# A minibinder on the helices and loops of a DUF177 protein

The surface covered by this binder was a largely hydrophobic stretch of helix, bordered by loops rich in aspartate. It belongs to a DUF177 domain-containing protein from Mycoplasmatota, and the sequence used may be just one domain of that protein. The starting design, a 64-residue minibinder with three helices, lay against it mainly through the second and third. All structures and binding outcomes here were computed, and none was measured.

Target sequence: MKWTIHELKKKVYSDNEIDQVIDLKAFLSDDFVDLIDISSTSIKGYYEYIKAEDVYAFYLKVQTILTMLCSITLKEVKINLDFDTDLYFSETNDDDDIHLIEGITIDLNPYIFSEIITEKPMRVISPDADKEFHEEKDTIDETEVLENSPFAKLKK

Starting design: DRREYVKELLELSKNDIEEDSSDLDSYSNIFHFLIEDAKDPDFQRFVKRELKKILMFYLKKKSQ

The two are predicted to dock like this:
Amino acid sequence: MKWTIHELKKKVYSDNEIDQVIDLKAFLSDDFVDLIDISSTSIKGYYEYIKAEDVYAFYLKVQTILTMLCSITLKEVKINLDFDTDLYFSETNDDDDIHLIEGITIDLNPYIFSEIITEKPMRVISPDADKEFHEEKDTIDETEVLENSPFAKLKK
Amino acid sequence: DRREYVKELLELSKNDIEEDSSDLDSYSNIFHFLIEDAKDPDFQRFVKRELKKILMFYLKKKSQ
Repeated sequence: MKWTIHELKKKVYSDNEIDQVIDLKAFLSDDFVDLIDISSTSIKGYYEYIKAEDVYAFYLKVQTILTMLCSITLKEVKINLDFDTDLYFSETNDDDDIHLIEGITIDLNPYIFSEIITEKPMRVISPDADKEFHEEKDTIDETEVLENSPFAKLKK
Repeated sequence: DRREYVKELLELSKNDIEEDSSDLDSYSNIFHFLIEDAKDPDFQRFVKRELKKILMFYLKKKSQ
């Protein structure tokens, strides 16, 4: 989902609606260990150009299905994501909530992928694992779970 | 200060990504824990913003 700044400025007064299906599978990698797949992603919304701020604002509803691995059983679990997000771009206004445009084009796909990764759950539990985890609760060492957390790796 | 801790994690993750370290999953998990644990909506929004900076930095690096 990619436009030139010139195209966006022309369209804002006539056809600023967004209704597309995108493929984000190319962004998957081994660096996202528990994320196996992402379905076709539905993007619906609109954009505006805020002239006073020199900001392109995208107001998007994102719908997709993630395939993640259960933390306990390693079985695949389908996760429905349905959320709203606002993405802001500017050629000149560099703020924490505004993405600086480093060219003549805005490509939403990597930003939408990062929004999806941010909104995904930390862990997923399959129905079978949830039952087994509850039944084995008295035997699990909670200290061991904390020691295996990603936070422990950063303490050095 | 929890915000300063989050900013330090951001810088550590960027350094690891520059060195082609495959520890992105560990940083992502820490940020997700902080997001899910956050009681303050402003802090939660701040953590999400910092995570997105790491992800965009990572994606930019991988596209080179």

Each design was made from the best one so far, called the template, and compared with it.

## The second helix and the target's backbone

Design 1 put aspartate in place of both His32 and Glu36, and glutamate in place of Tyr58. The binder's His32 had hydrogen-bonded to the backbone of target Ile117 and rested against Ile117, Lys120 and Met122. Glu36 had bonded to the backbone of Met122, while Tyr58 had bonded to target Ser29 and Asp31 and packed against Asp31 and Phe32. Predicted binding was far weaker, and the template was kept. The complex could not be modelled reliably. Replacing two rings with acids on an already acidic surface probably cost packing and added repulsion, though no single change could be blamed.

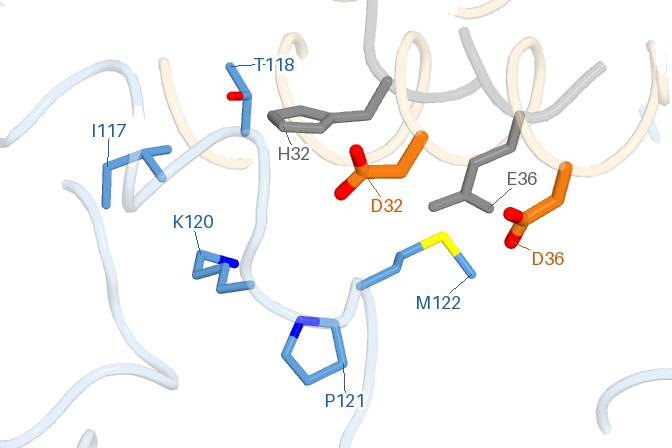
Aspartate in place of His32 and Glu36 near target Ile117, Lys120 and Met122, with old side chains gray, new ones orange and target residues blue. These views use one predicted model apiece and draw its polar contacts as dashes; the discussion ignores those that don't recur across predictions.

Design 2 had arginine in place of Asn15, isoleucine in place of Leu24 and glutamine in place of Asp25. Asn15 had made no lasting contact, Leu24 had packed against target Asp31 and Phe32, and Asp25 had lain against target Val33. This design was predicted to bind more tightly and became the template, carrying all three changes forward. Arg15 found no steady partner, and Ile24 kept the leucine's contacts. Gln25 added a hydrogen bond to the backbone of Val33, while the binder's His32 gained bonds to the backbone of target Thr118 and Lys120. A neutral amide may have suited this acidic loop better than aspartate, but it was not tested alone.

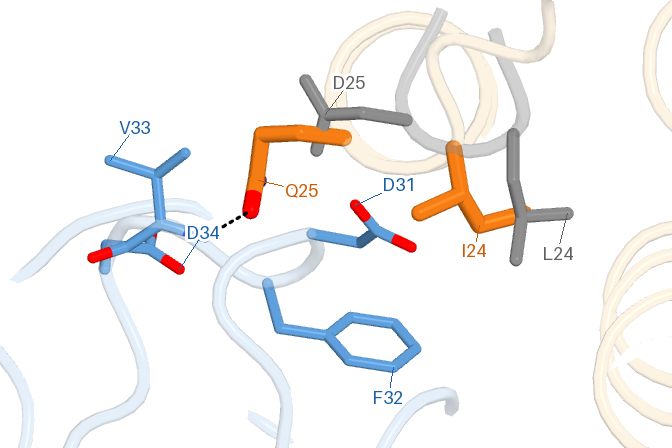
Glutamine in place of Asp25 and isoleucine in place of Leu24, beside target Asp31, Phe32, Val33 and Asp34.

## The hydrophobic patch and its acidic rim

Design 3 introduced leucine in place of Tyr5 and phenylalanine in place of both Leu9 and Leu55. Tyr5 had had no regular partner, Leu9 had touched target Phe151, and Leu55, on the third helix, had sat against target Phe32, Ser114 and Ile117. The changes were predicted to weaken binding greatly and were dropped. Phe55 kept the same neighbours, but neither Leu5 nor Phe9 held a contact, and the binder's His32 stopped packing against Ile117. The ring at 55 may have crowded its site, or the other changes may have disturbed the first helix.

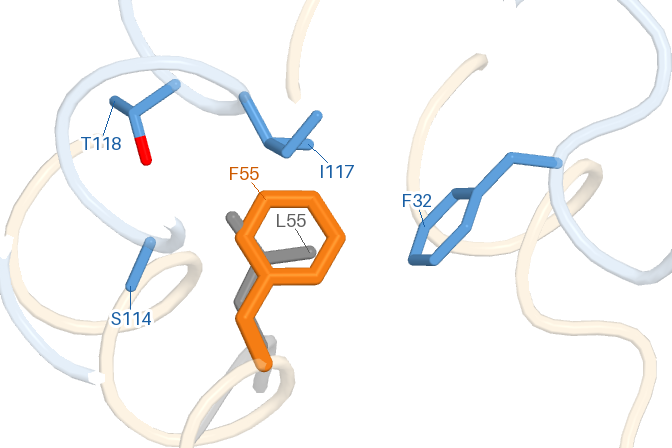
Phenylalanine in place of Leu55 among target Phe32, Ser114, Ile117 and Thr118.

Design 4 tested only arginine in place of Lys52, which had lain along target Glu115 and Thr118 and formed a salt bridge with Glu115. Predicted binding was essentially unchanged, so the lysine stayed. Arginine reproduced both the packing and the salt bridge, suggesting that either long, positive side chain could serve here.

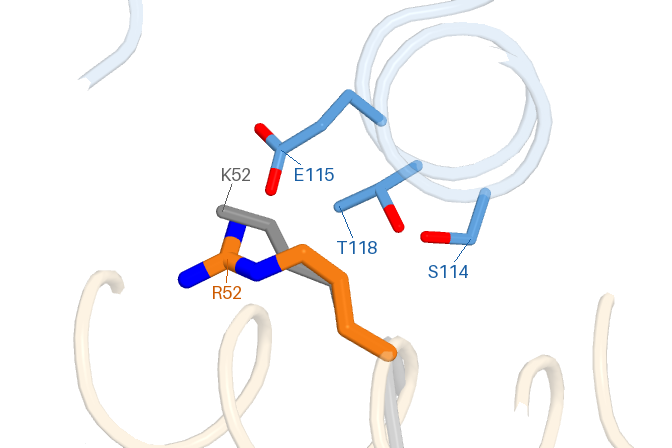
Arginine in place of Lys52 beside target Ser114, Glu115 and Thr118.

In design 5, alanine in place of Ile24 shortened a side chain that had packed against target Asp31 and Phe32. The design was predicted to bind more weakly and was set aside. Alanine still touched both residues, and the binder's Gln25 gained a backbone-to-backbone hydrogen bond with Asp31 and a contact with Asp34. These gains apparently did not make up for the smaller hydrophobic surface that a methyl group could bury.

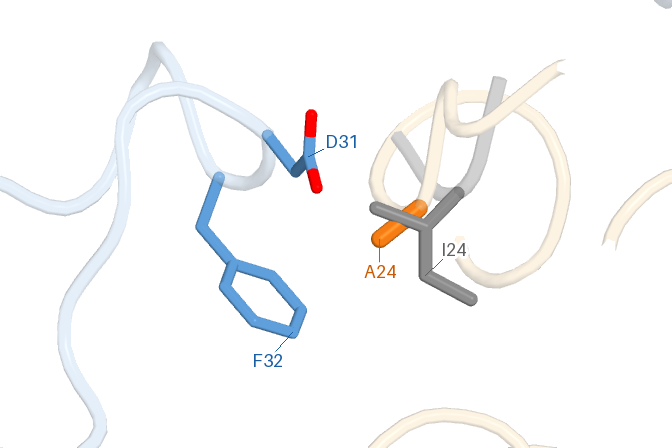
Alanine in place of Ile24 next to target Asp31 and Phe32.

Design 6 had serine in place of Arg49, which had rested on target Asp96 and formed a salt bridge with it. The two versions were about level by the score, and arginine was retained. Ser49 hydrogen-bonded to target Asp97, while the binder's Glu50 came close to the like-charged Asp96. The salt bridge seemed dispensable, perhaps because water competes well for charges at the edge of an interface.

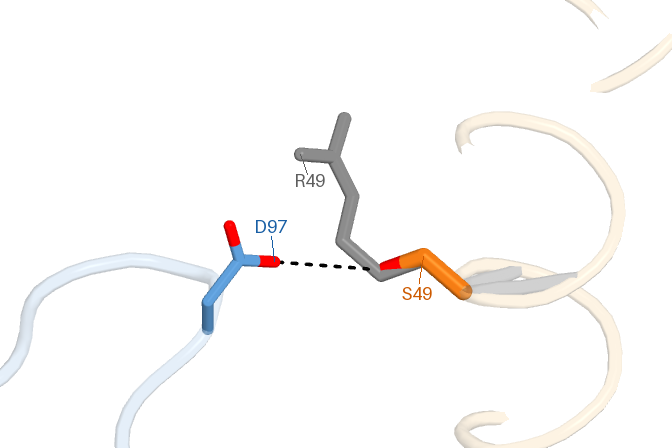
Serine in place of Arg49 near target Asp97, with the old binder laid onto the new pose.

Design 7 put glutamine in place of Leu51, whose only target partner had been Thr118. This single change was predicted to weaken binding sharply and was not kept. Glutamine still touched Thr118, and the binder's Asn29 newly met target Met122. However, His32 lost its packing against target Ile117, Glu36 its bond to the Met122 backbone, and Lys48 its salt bridge with Glu119. A polar amide probably fitted poorly where leucine had been sheltered, shifting the way the second and third helices sat on the target.

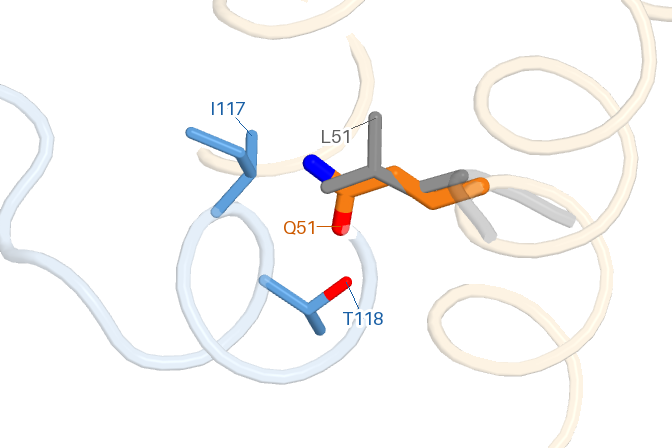
Glutamine in place of Leu51 beside target Ile117 and Thr118.

Design 8 combined glutamate in place of Leu12, lysine in place of Ile24 and arginine in place of Lys53. Leu12 had packed against target Lys153 and Leu154, Ile24 against Asp31 and Phe32, and Lys53 had only grazed Asp96. The result was inferior by the score, leaving the template as it was. Lys24 formed a salt bridge with Asp31, and Arg53 formed one with Asp96 and bonded to its backbone. Against that, Glu12 held no contact, position 24 no longer reached Phe32, and the backbone bonds that Gln25 and His32 had gained in design 2 disappeared. The new charge pairs seem to have been worth less than the packing and hydrogen bonds lost.

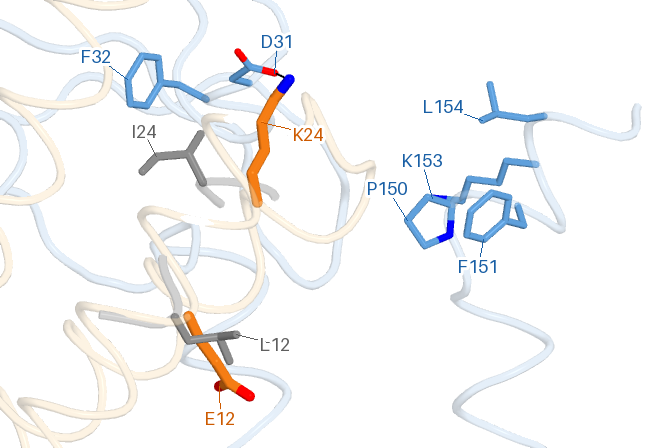
Lysine in place of Ile24 and glutamate in place of Leu12, with target Asp31, Phe32, Phe151, Lys153 and Leu154.

## The target's Ile117 to Met122 and the binder's first helix

Design 9 had methionine in place of His32, tryptophan in place of Phe33 and tyrosine in place of Lys53. His32 had bonded to the backbone of target Ile117, Thr118 and Lys120 and packed against Ile117 and Met122. Phe33 had touched target Glu142, and Lys53 had brushed Asp96. Predicted binding was much weaker, and none of the changes survived. Met32 packed against Thr118 and Met122 without hydrogen bonding, Trp33 scarcely reached Met122, and Tyr53 had no steady partner. The backbone bonds of Gln25 and Glu36 and the salt bridge of Lys48 also went. Methionine lacks histidine's ring nitrogens, a plausible part of the loss.

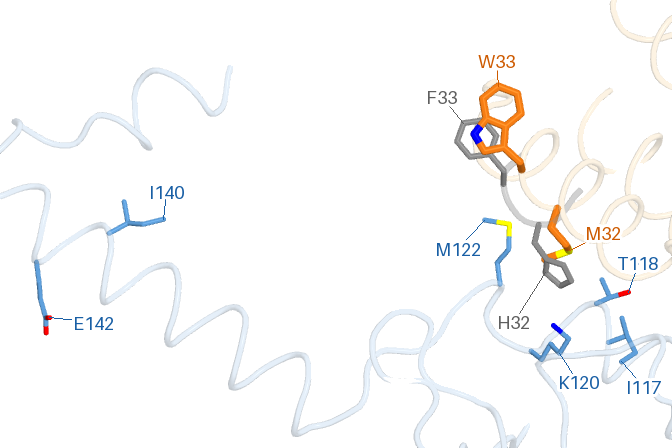
Methionine in place of His32 and tryptophan in place of Phe33, near target Ile117, Thr118, Lys120, Met122 and Glu142.

Design 10 placed phenylalanine in place of Arg3, a first-helix residue with no lasting target contact. It was predicted to bind about as tightly as the template, which was kept. Phenylalanine found no partner either, so the position was probably too remote to matter.

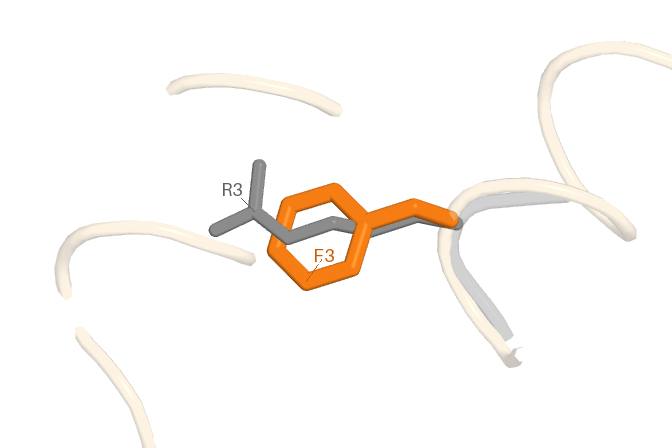
Phenylalanine in place of Arg3, with no target residue close enough to be drawn.

Design 11 brought serine in place of Ile24, tyrosine in place of Ser28 and tryptophan in place of His32. Ile24 had covered target Asp31 and Phe32, Ser28 had lightly touched Ile117 and Lys120, and His32 had bonded to the backbone of Ile117, Thr118 and Lys120. The design was far inferior by the score and was discarded. Tyr28 packed against Ile117 and hydrogen-bonded to Lys120, but Ser24 hardly met Asp31. Trp32 lay on Thr118 and Met122 without the histidine's bonds, and the binder's Glu36 lost its bond to Met122. Less packing at 24 and a bulky ring at 32 could both have contributed.

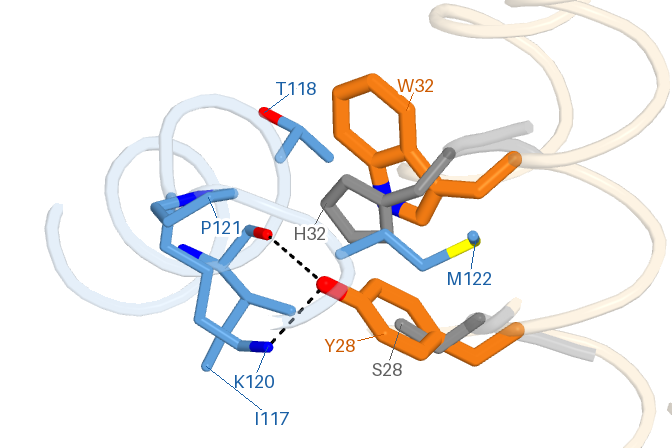
Tryptophan in place of His32 and tyrosine in place of Ser28, against target Ile117, Thr118, Lys120 and Met122.

Design 12 used glycine in place of Glu8, glutamine in place of His32 and alanine in place of Leu55. Glu8 had touched target Leu154, His32 had held the same stretch of backbone, and Leu55 had packed against target Phe32, Ser114 and Ile117. It was predicted to bind far more weakly, so the template stood. No dependable binding arrangement emerged. Alanine may have left a cavity, glycine may have loosened the first helix, and glutamine may have lacked histidine's geometry, but these effects could not be separated.

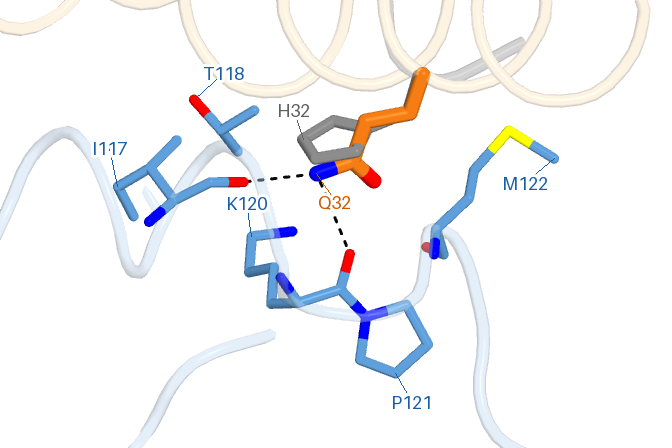
Glutamine in place of His32 near target Ile117, Thr118, Lys120 and Met122.

Design 13 had phenylalanine in place of Tyr5, aspartate in place of Ile35 and methionine in place of Arg49. Tyr5 had lacked a steady contact, Ile35 had just reached target Thr118, and Arg49 had paired with Asp96. Together the changes were predicted to weaken binding greatly, and they were dropped. Phe5 and Asp35 held no contacts, while Met49 touched Asp96 without a salt bridge. The binder's Asn29, His32, Glu36 and Lys48 showed the same gain and losses as in design 7. Since Arg49 had been replaceable by serine, the likelier culprit was Asp35, a charge at a formerly hydrophobic position, although it was not isolated.

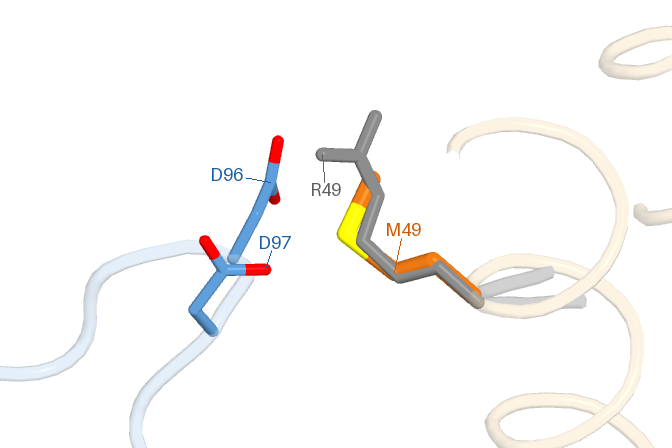
Methionine in place of Arg49 beside target Asp96 and Asp97.

## The loop around the target's Asp31

Design 14 tested arginine in place of Tyr58, which had hydrogen-bonded to target Ser29 and Asp31 and packed against Asp31 and Phe32. Predicted binding was stronger, and this became the template. Arg58 lay against Asp31 and formed a salt bridge with it. The binder's Gln25 gained a backbone-to-backbone bond with Asp31, and both Gln25 and Ser28 now packed against target Phe32. Meanwhile His32 lost its packing against target Ile117, Glu36 its bond to Met122, and Leu59 its contact with Phe113. The charge pair and closer fit to the loop apparently outweighed those losses.

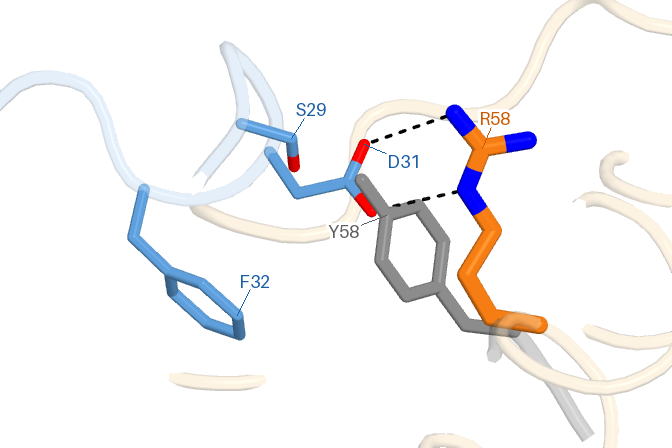
Arginine in place of Tyr58 beside target Ser29, Asp31 and Phe32.

Design 15 combined tyrosine in place of Leu12, serine in place of Ile24 and arginine in place of Leu59. These residues had packed, respectively, against target Phe151, against Asp31 and Phe32, and against Phe27 and Pro110. The design was predicted to bind much more weakly and was not carried forward. Its position on the target was too uncertain to assign contacts. A charge facing Phe27 and Pro110, together with a small polar residue at 24, probably undermined the hydrophobic fit, and Tyr12 may have played a part.

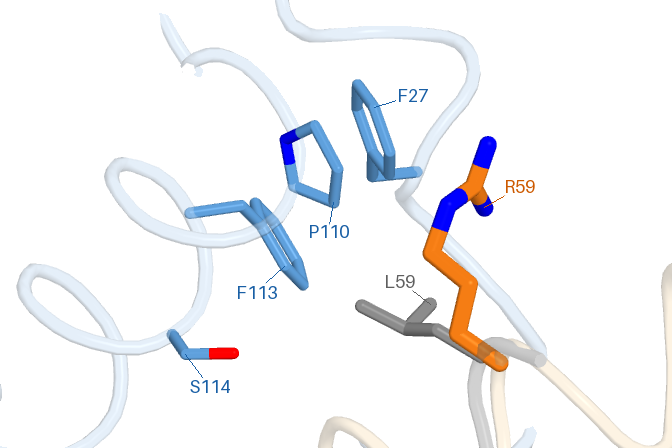
Arginine in place of Leu59 near target Phe27, Pro110, Phe113 and Ser114.

Design 16 had proline in place of Ser21, leucine in place of Gln44 and tyrosine in place of Arg58. Neither Ser21 nor Gln44 had held a target contact, while Arg58 had been salt-bridged to Asp31. The design was superior by the score and became the template. Pro21 just grazed Asp31, Leu44 had no steady partner, and Tyr58 recovered its earlier hydrogen bonds and packing. Gln25, His32 and Leu59 regained packing against target Val33, Ile117 and Phe113, respectively. Gln25 lost its backbone bond with Asp31, and Leu9 and Leu12 left target Phe151. Because arginine alone had outscored tyrosine, the gain probably came from Pro21, Leu44 or both. Their contacts did not explain it, though proline may have steadied the start of the second helix.

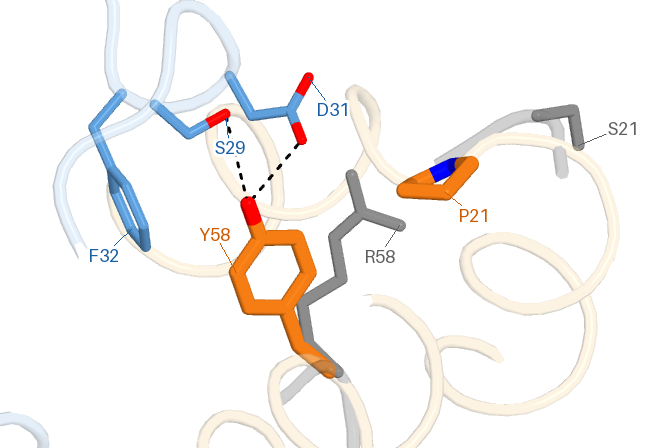
Tyrosine in place of Arg58 and proline in place of Ser21, beside target Ser29, Asp31 and Phe32.

## What the target asks of a binder

Design 16 was the best overall, with a confidently modelled interface and far stronger predicted binding than the starting design. It differed from the start by Arg15, Pro21, Ile24, Gln25 and Leu44.

Final design: DRREYVKELLELSKRDIEEDPSDIQSYSNIFHFLIEDAKDPDFLRFVKRELKKILMFYLKKKSQ

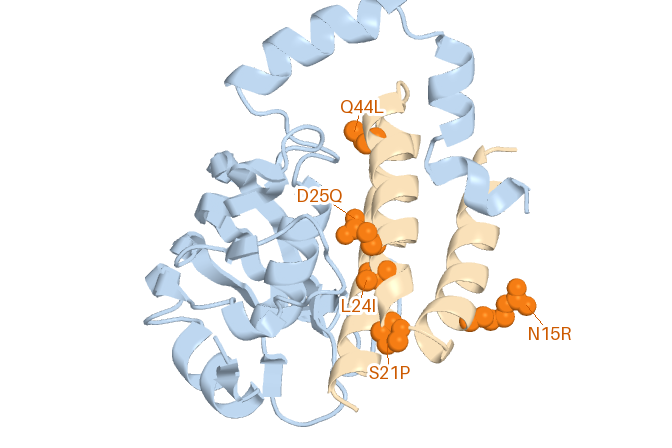
The whole final complex, with the target pale blue, the binder pale orange and the side chains that differ from the start as orange spheres.

The predictions favored hydrophobic side chains at the centre of the interface: isoleucine at binder position 24 against target Phe32, and leucine at 51 against Thr118. Single changes to alanine at 24 and glutamine at 51 each weakened predicted binding. Leu55, against target Phe32 and Ile117, and Leu59, against Pro110 and Phe113, also looked worth keeping, though they were changed only in combination. The binder's Met56 covered target Pro110 and Tyr111 but was never varied.

Among polar contacts, the predictions favored histidine at 32 against the backbone of target Ile117, Thr118 and Lys120. Every design that replaced it scored far lower, although each carried other changes. They also favored designs with glutamine at 25 against target Val33. Position 58 accepted tyrosine or arginine beside target Asp31, with arginine ahead in the only direct comparison and untested alongside Pro21 and Leu44. At the rim, lysine and arginine served equally at 52 opposite target Glu115, and serine could stand in for arginine at 49.

The predictions argued against shrinking the central hydrophobic side chains or making them polar. Combinations that put acids at 32, 35 or 58, added bulk at 32 or 55, or traded packing for new salt bridges also fared poorly.